Designing a nanobody against a Streptomyces PIN domain, one swap at a time

How does a small protein grip a surface that is greasy in one place and charged in the next? That is the problem at this site on a PIN domain-containing protein from Streptomyces, the target here. Water-avoiding side chains sit beside a basic residue, an acidic loop and the exposed backbone of a strand. A binder must cover the grease without leaving the charges and polar groups unanswered. The binder is a nanobody, a single antibody domain that makes most of its contacts through three loops, CDR1 to CDR3.

Everything said here about structure and binding is computed, not measured in a laboratory.

Target sequence: MIILDHTAVVALCRGHRLLSSIVVVEVDDAEQRAHVPALCLLAASLELPGAASHAGSLPGLEFVPLDCASTAAAEQAIAAGVDWRHAHAVYAAVSSGVESQVLTAAPEVYESTGVWAVDIGKP
Starting nanobody: QVQLAETGGGLVQPGGARTLSCAASESVFGRFIMGWYRQAPGKPRELVAEIFSSGRARYGDSLKGRFTISRDNAANTVNLQMNNLAPEDTALYYCNALGIGGRSVQDYWGQGTQVTVSS

Computed backbone of the complex, before any changes:
Amino acid sequence: MIILDHTAVVALCRGHRLLSSIVVVEVDDAEQRAHVPALCLLAASLELPGAASHAGSLPGLEFVPLDCASTAAAEQAIAAGVDWRHAHAVYAAVSSGVESQVLTAAPEVYESTGVWAVDIGKP
Amino acid sequence: QVQLAETGGGLVQPGGARTLSCAASESVFGRFIMGWYRQAPGKPRELVAEIFSSGRARYGDSLKGRFTISRDNAANTVNLQMNNLAPEDTALYYCNALGIGGRSVQDYWGQGTQVTVSS
Repeated sequence: MIILDHTAVVALCRGHRLLSSIVVVEVDDAEQRAHVPALCLLAASLELPGAASHAGSLPGLEFVPLDCASTAAAEQAIAAGVDWRHAHAVYAAVSSGVESQVLTAAPEVYESTGVWAVDIGKP
Repeated sequence: QVQLAETGGGLVQPGGARTLSCAASESVFGRFIMGWYRQAPGKPRELVAEIFSSGRARYGDSLKGRFTISRDNAANTVNLQMNNLAPEDTALYYCNALGIGGRSVQDYWGQGTQVTVSS
């Protein structure tokens, strides 16, 4: 499962080639699409206004909702030292039940989490 | 490290056809989005075509169905069939391998092959 954190959403909106290629291809199986956690989308929109509307138009993206269970899990990650902008990606990765990769410009944030981070490069 | 080598460029008359081939130094099947890009003098590099590990293809907006990308897994090559060539197709054509590695994005380019459509 591919997960985009807020840094990846910003890079996508700025024309990152790999991210642009994977989100424009329509995939029939929603589980094989790239996934954006809701808090990561919000954090991206605070950095780049309009990011949420743009991401919502892309056929290759799915969104991980924030609900009571995911909020409680994100709170536990935040208490363990994960910045709130990344905590929902940690939850999405560990709760998916499959091998997951977080695509990020800040792979160092995930070093203590056991999450598999993939460096997309800095803008 | 993946090395890419383009062949098949050259001089072509308007309305003509040409196939470009990209040979990879190691297996790229199933790990990379393989693609063709082109760059005309003074212009930015633009997407021509990509082929995903699934076999699905995507094309640049300006090509109007004249180009077809395909993979030959036995030969470890990616081909670009170009039909009905026009002077605006004159460019340096690059092969690209783009993928998600274990810890980083992998992005490999060939040296390019020139296609010139003569008037």

Residues are numbered straight along each chain, not by an antibody scheme. In the starting model, the binder's CDR3 does much of the work. Its Ile100 packs against the target's Ile2, Leu18, Leu103 and Val118, while its Asp107 forms a salt bridge with the target's Arg17. The binder's CDR2 lies over the target's Ser21, Val24, Val25 and Glu26. This design is the first template, and each mutant is compared with the template of its moment.

1. What happens if a charged CDR1 residue turns greasy? The swap is Arg31→Ile, in the binder. In the template, Arg31 makes no steady contact with the target.

Result: The predicted effect is strongly negative, and the template stays. The model no longer settles on a reliable placement, so no new contacts can be read. The old contacts don't explain the drop; trading charge for grease may be part of it.

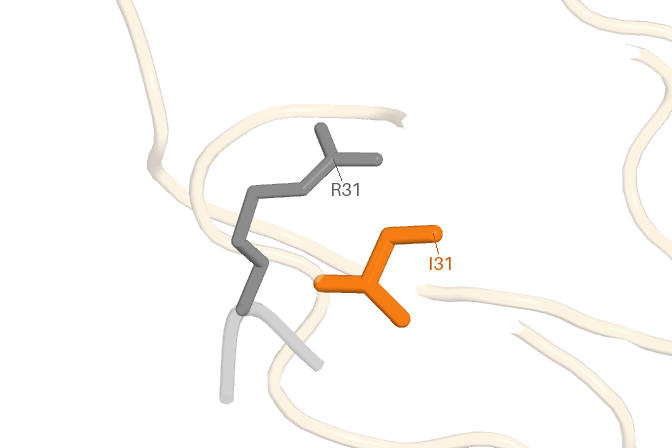
Arg31→Ile in close-up, with the old side chain gray, the new one orange and target residues blue, though none is close enough to be drawn. Dashes in these pictures mark polar contacts in a single prediction; the description keeps to bonds found in a majority of the models.

2. Can a small polar side chain stand in for an acid in CDR2? The swap is Glu50→Thr. The binder's Glu50 hydrogen-bonds to the target's Ser21.

Result: This mutant is predicted to bind more weakly, so the template is unchanged. Thr50 makes no steady contact with the target, probably because it is shorter and loses the reach to Ser21.

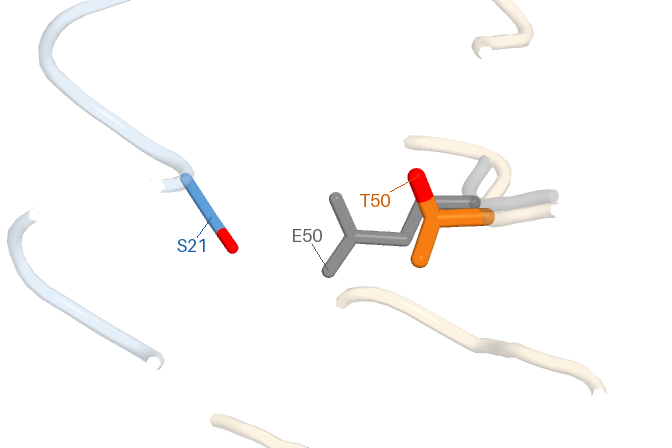
Glu50→Thr in close-up, beside the target's Ser21.

3. How much does a glycine matter when it hardly contacts anything? The swap is Gly99→Pro, in the binder's CDR3. Gly99 only grazes the target's Leu18.

Result: Much weaker binding is predicted, and the template holds. The model gives no dependable pose to inspect. Proline is bulkier than glycine, so a lack of room in the loop is a plausible cause.

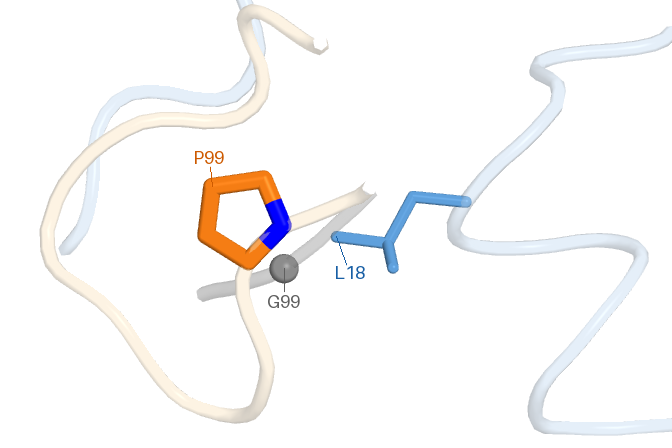
Gly99→Pro laid onto the earlier design's pose, near the target's Leu18.

4. Would the smallest possible side chain fit at the same place? The swap is Gly99→Ala, again where the binder brushes the target's Leu18.

Result: The predicted effect is again strongly negative, and the template remains. No trustworthy pose emerges here either. Even one added methyl group may be too much at this point.

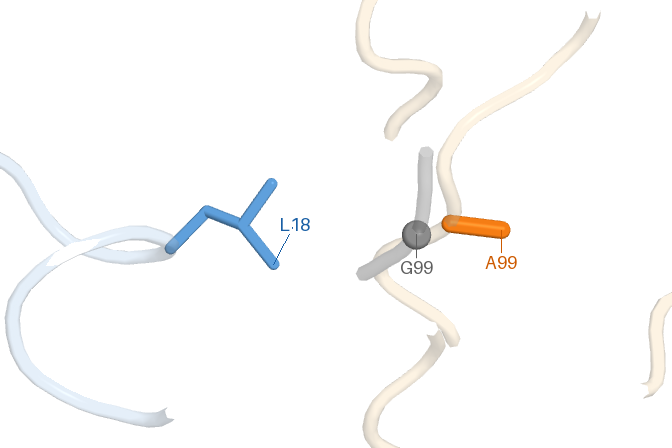
Gly99→Ala in close-up, near the target's Leu18.

5. Can an aromatic ring replace a long basic side chain in CDR2? The swap is Arg56→Tyr. The binder's Arg56 packs on the target's Val25 and hydrogen-bonds to the backbone of Glu26.

Result: The predicted effect is close to neutral, and the template is kept. Tyr56 holds no steady contact, yet the prediction hardly moves. The contacts alone don't account for that; perhaps Arg56 contributes little in this template.

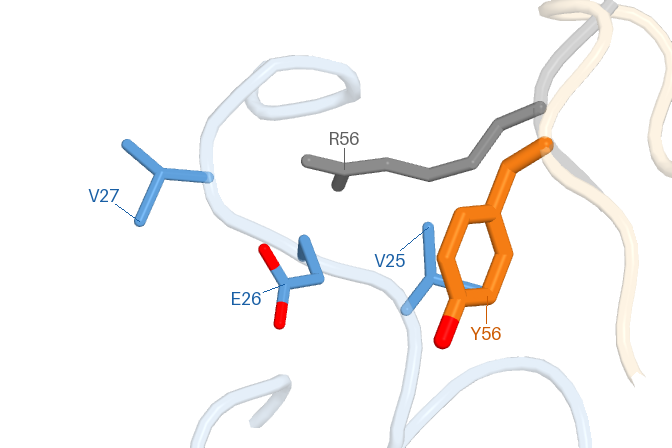
Arg56→Tyr in close-up, with the target's Val25, Glu26 and Val27.

6. With valines nearby, does a greasy side chain suit position 50? The swap is Glu50→Ile, in CDR2. Glu50 still hydrogen-bonds to the target's Ser21.

Result: Weaker binding is predicted, and the template stays as it was. Ile50 finds no steady contact. Having no polar group, it cannot replace the bond to Ser21, which likely costs the design.

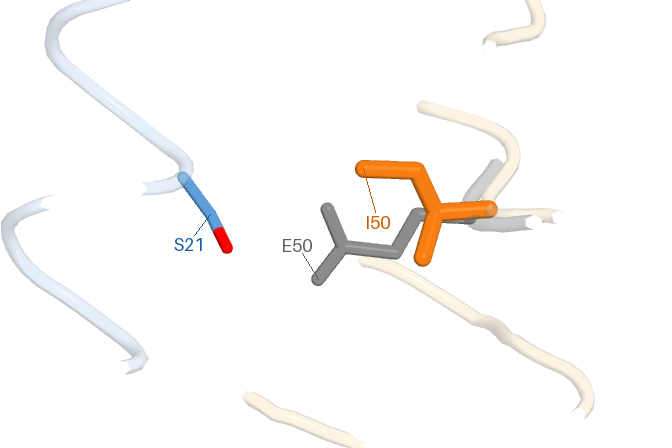
Glu50→Ile in close-up, beside the target's Ser21.

7. What does a larger polar side chain do near the end of CDR3? The swap is Ser104→Asn. The binder's Ser104 lightly touches the target's Val118 and Asp119.

Result: The predicted effect is positive, and Ser104→Asn is carried forward into the new template. Asn104 makes the same light touches on Val118 and Asp119, so the listed contacts don't explain the gain.

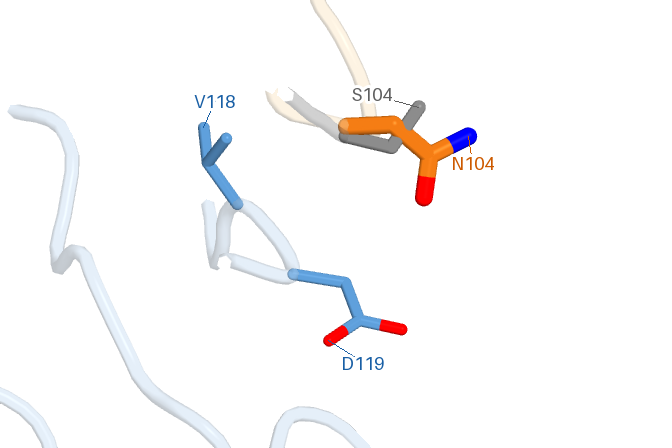
Ser104→Asn in close-up, with the target's Val118 and Asp119.

8. Does the new template change the verdict on CDR1? The swap is Arg31→Ile once more, now alongside Asn104. Arg31 still has no steady target contact.

Result: The mutant is predicted to bind far more weakly, so the template with Asn104 stands. Once again no reliable pose appears. The contacts give no direct reason, though losing the charge remains a possible one.

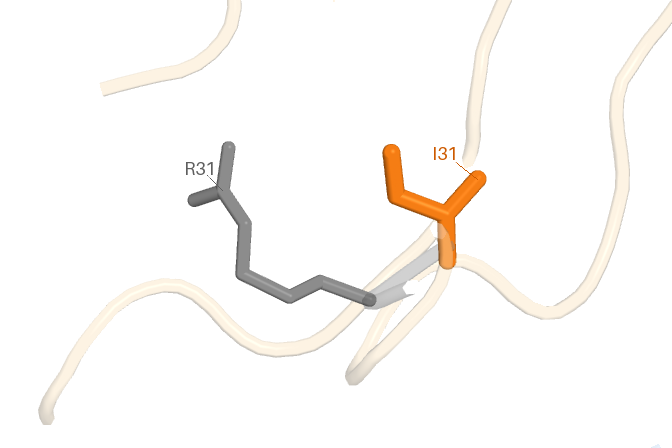
Arg31→Ile in close-up on the template with Asn104, with no target residue close enough to be drawn.

9. What if a CDR2 side chain is removed altogether? The swap is Arg58→Gly. The binder's Arg58 packs on the target's Val24.

Result: The predicted effect is negative, and the template is retained. Gly58 makes no steady contact. With no side chain, it probably leaves Val24 less well covered.

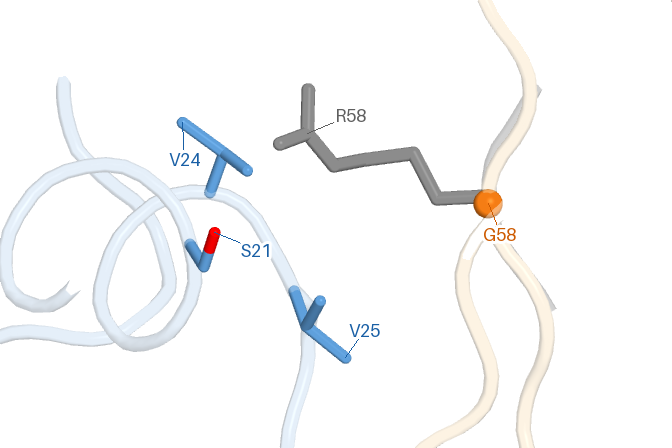
Arg58→Gly in close-up, with the target's Ser21, Val24 and Val25.

10. Is position 99 more forgiving now that Asn104 is in place? The swap is Gly99→Ala, in CDR3, where glycine still just skims the target's Leu18.

Result: A large loss of binding is predicted, and the template does not change. The placement is again too uncertain to read. As before, the added bulk is the likeliest simple explanation.

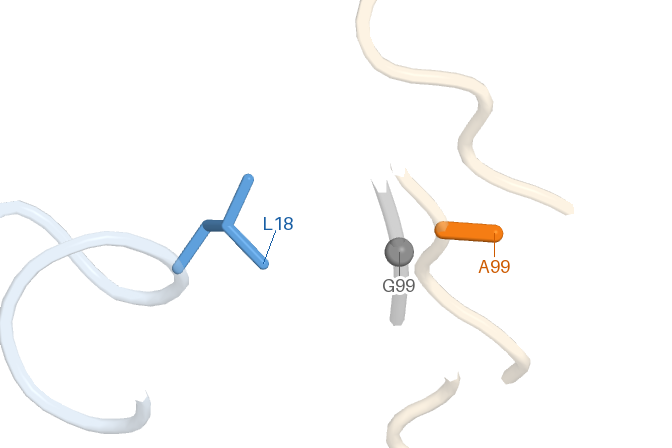
Gly99→Ala in close-up on the template with Asn104, near the target's Leu18.

11. Is a bigger greasy side chain better against a greasy patch? The swap is Leu98→Phe, in CDR3. The binder's Leu98 packs on the target's Arg17 and Leu18.

Result: Much weaker binding is predicted, so the template stays. Phe98 keeps both contacts and adds Ser21, but the hydrogen bond from the backbone of the binder's Gly101 to the target's Gln101 disappears. The larger ring may disturb the loop around it.

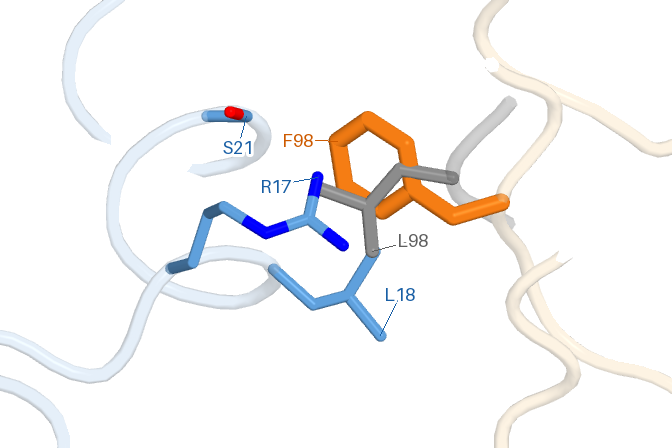
Leu98→Phe in close-up, with the target's Arg17, Leu18 and Ser21.

12. Should a large aromatic in CDR2 give way to a compact polar residue? The swap is Phe52→Asn. The binder's Phe52 packs on the target's Ser21 and Val25.

Result: This mutant is predicted to bind more tightly, and it becomes the template, now carrying Asn104 and Asn52. Asn52 hydrogen-bonds to the backbone of Val25 and to Glu26, and packs on both. Nearby, the binder's Ile33 now packs on Ser21 and Val25, and its Glu50 packs on Val25. A polar side chain likely suits this polar, acidic edge better than an aromatic ring.

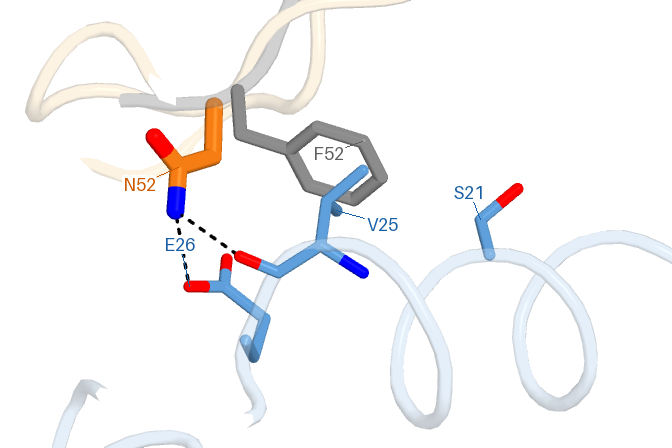
Phe52→Asn in close-up, with the target's Ser21, Val25 and Glu26.

13. Does the altered CDR2 make room for a ring in CDR3? The swap is Leu98→Phe, tried on the updated template. Leu98 packs on the target's Arg17 and Leu18.

Result: The predicted effect is negative, and the template holds. Phe98 packs on Leu18, Ser21 and Ile22 but gives up Arg17. The binder's Asp107 gains packing on Leu18, while its Ile100 loses Ile22. The ring's size probably shifts contacts around rather than simply adding to them.

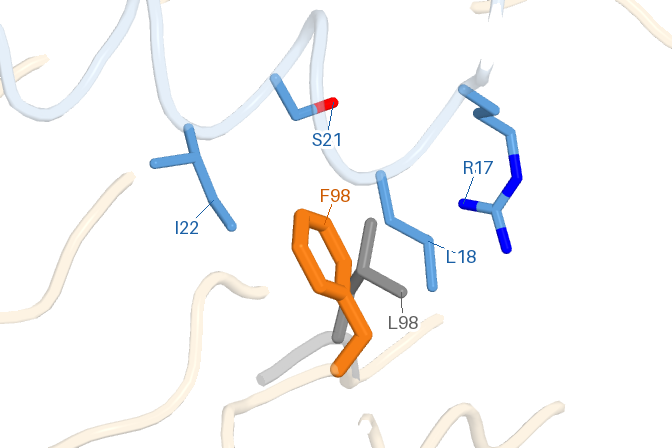
Leu98→Phe in close-up on the template with Asn52 and Asn104, with the target's Arg17, Leu18, Ser21 and Ile22.

14. Can a polar but uncharged side chain serve in CDR1? The swap is Arg31→Gln. In this template, the binder's Arg31 forms a salt bridge with the target's Glu31.

Result: Weaker binding is predicted, and the template remains. Gln31 has no steady target contact. Without a positive charge it cannot form the salt bridge, a likely reason for the loss.

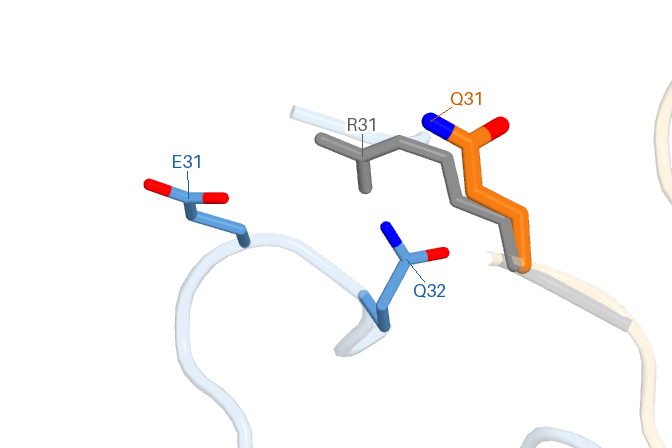
Arg31→Gln in close-up, with the target's Glu31 and Gln32.

15. Asparagine is now present at two other positions; what does it do at position 50? The swap is Glu50→Asn, in CDR2. Glu50 hydrogen-bonds to the target's Ser21 and packs on Ser21 and Val25.

Result: The predicted effect is strongly negative, so the template is kept. Asn50 only grazes Ser21 and Val25. It is polar but shorter than glutamate and uncharged, so it probably can't fill the same role.

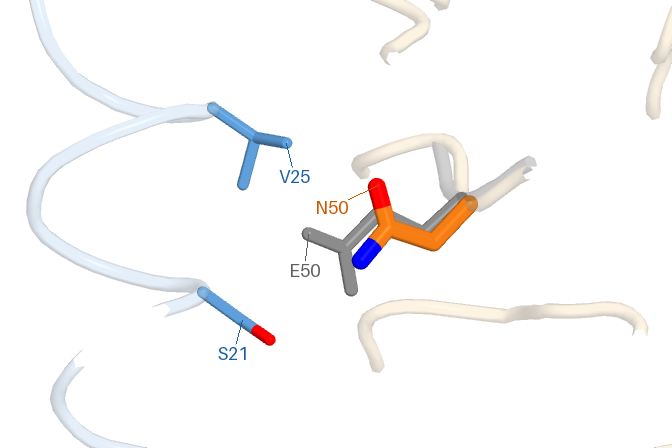
Glu50→Asn in close-up, with the target's Ser21 and Val25.

16. Must the side chain over Val24 be basic? The swap is Arg58→Tyr, in CDR2. The binder's Arg58 packs on the target's Val24.

Result: Predicted binding is about level with the template, which stays in place. Tyr58 also packs on Val24, which suggests that covering this residue matters more than carrying a charge there.

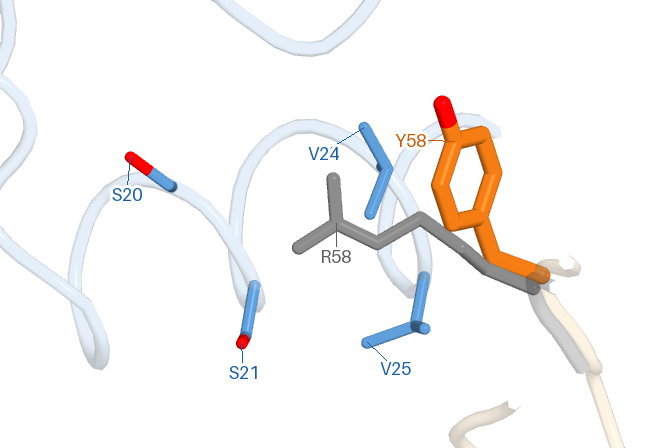
Arg58→Tyr in close-up, with the target's Ser20, Ser21, Val24 and Val25.

The best design overall is therefore the starting nanobody with Phe52→Asn + Ser104→Asn. It is predicted to bind far more tightly than the start, with a confidently modelled interface.

Final nanobody: QVQLAETGGGLVQPGGARTLSCAASESVFGRFIMGWYRQAPGKPRELVAEINSSGRARYGDSLKGRFTISRDNAANTVNLQMNNLAPEDTALYYCNALGIGGRNVQDYWGQGTQVTVSS

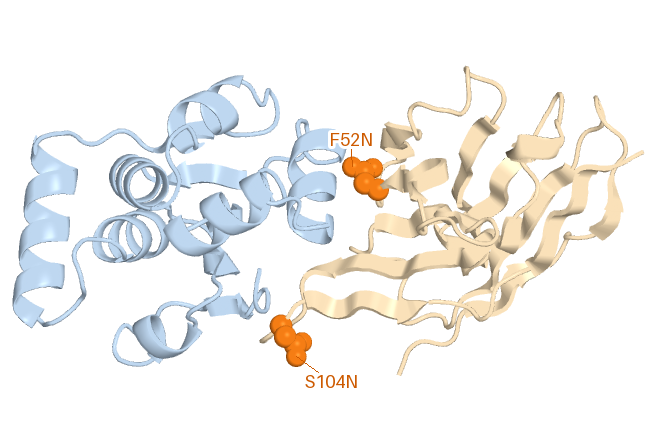
The whole final complex, with the target pale blue, the binder pale orange and the side chains that differ from the start shown as orange spheres.

What does this target want from a binder? The predictions favor a CDR2 that answers its polar edge. Position 50 favors glutamate, which reaches Ser21; threonine, isoleucine and asparagine all fare worse. Position 52 favors asparagine over phenylalanine, with bonds to Val25 and Glu26. Position 58 needs a side chain that covers Val24, and arginine and tyrosine do about equally well. Position 56 tolerates tyrosine in the starting design, but that swap is untested in the final one, where Arg56 forms a salt bridge with the target's Asp28.

In CDR1, the predictions favor arginine at position 31, facing the target's Glu31; neither isoleucine nor glutamine replaces it. In CDR3, position 98 favors leucine over the bulkier phenylalanine, and position 99 favors glycine, with even alanine best avoided. Asparagine at 104 helps, for reasons the contacts leave open. Ile100 on the greasy patch and Asp107 against Arg17 also look important in the model, but no swap tests them.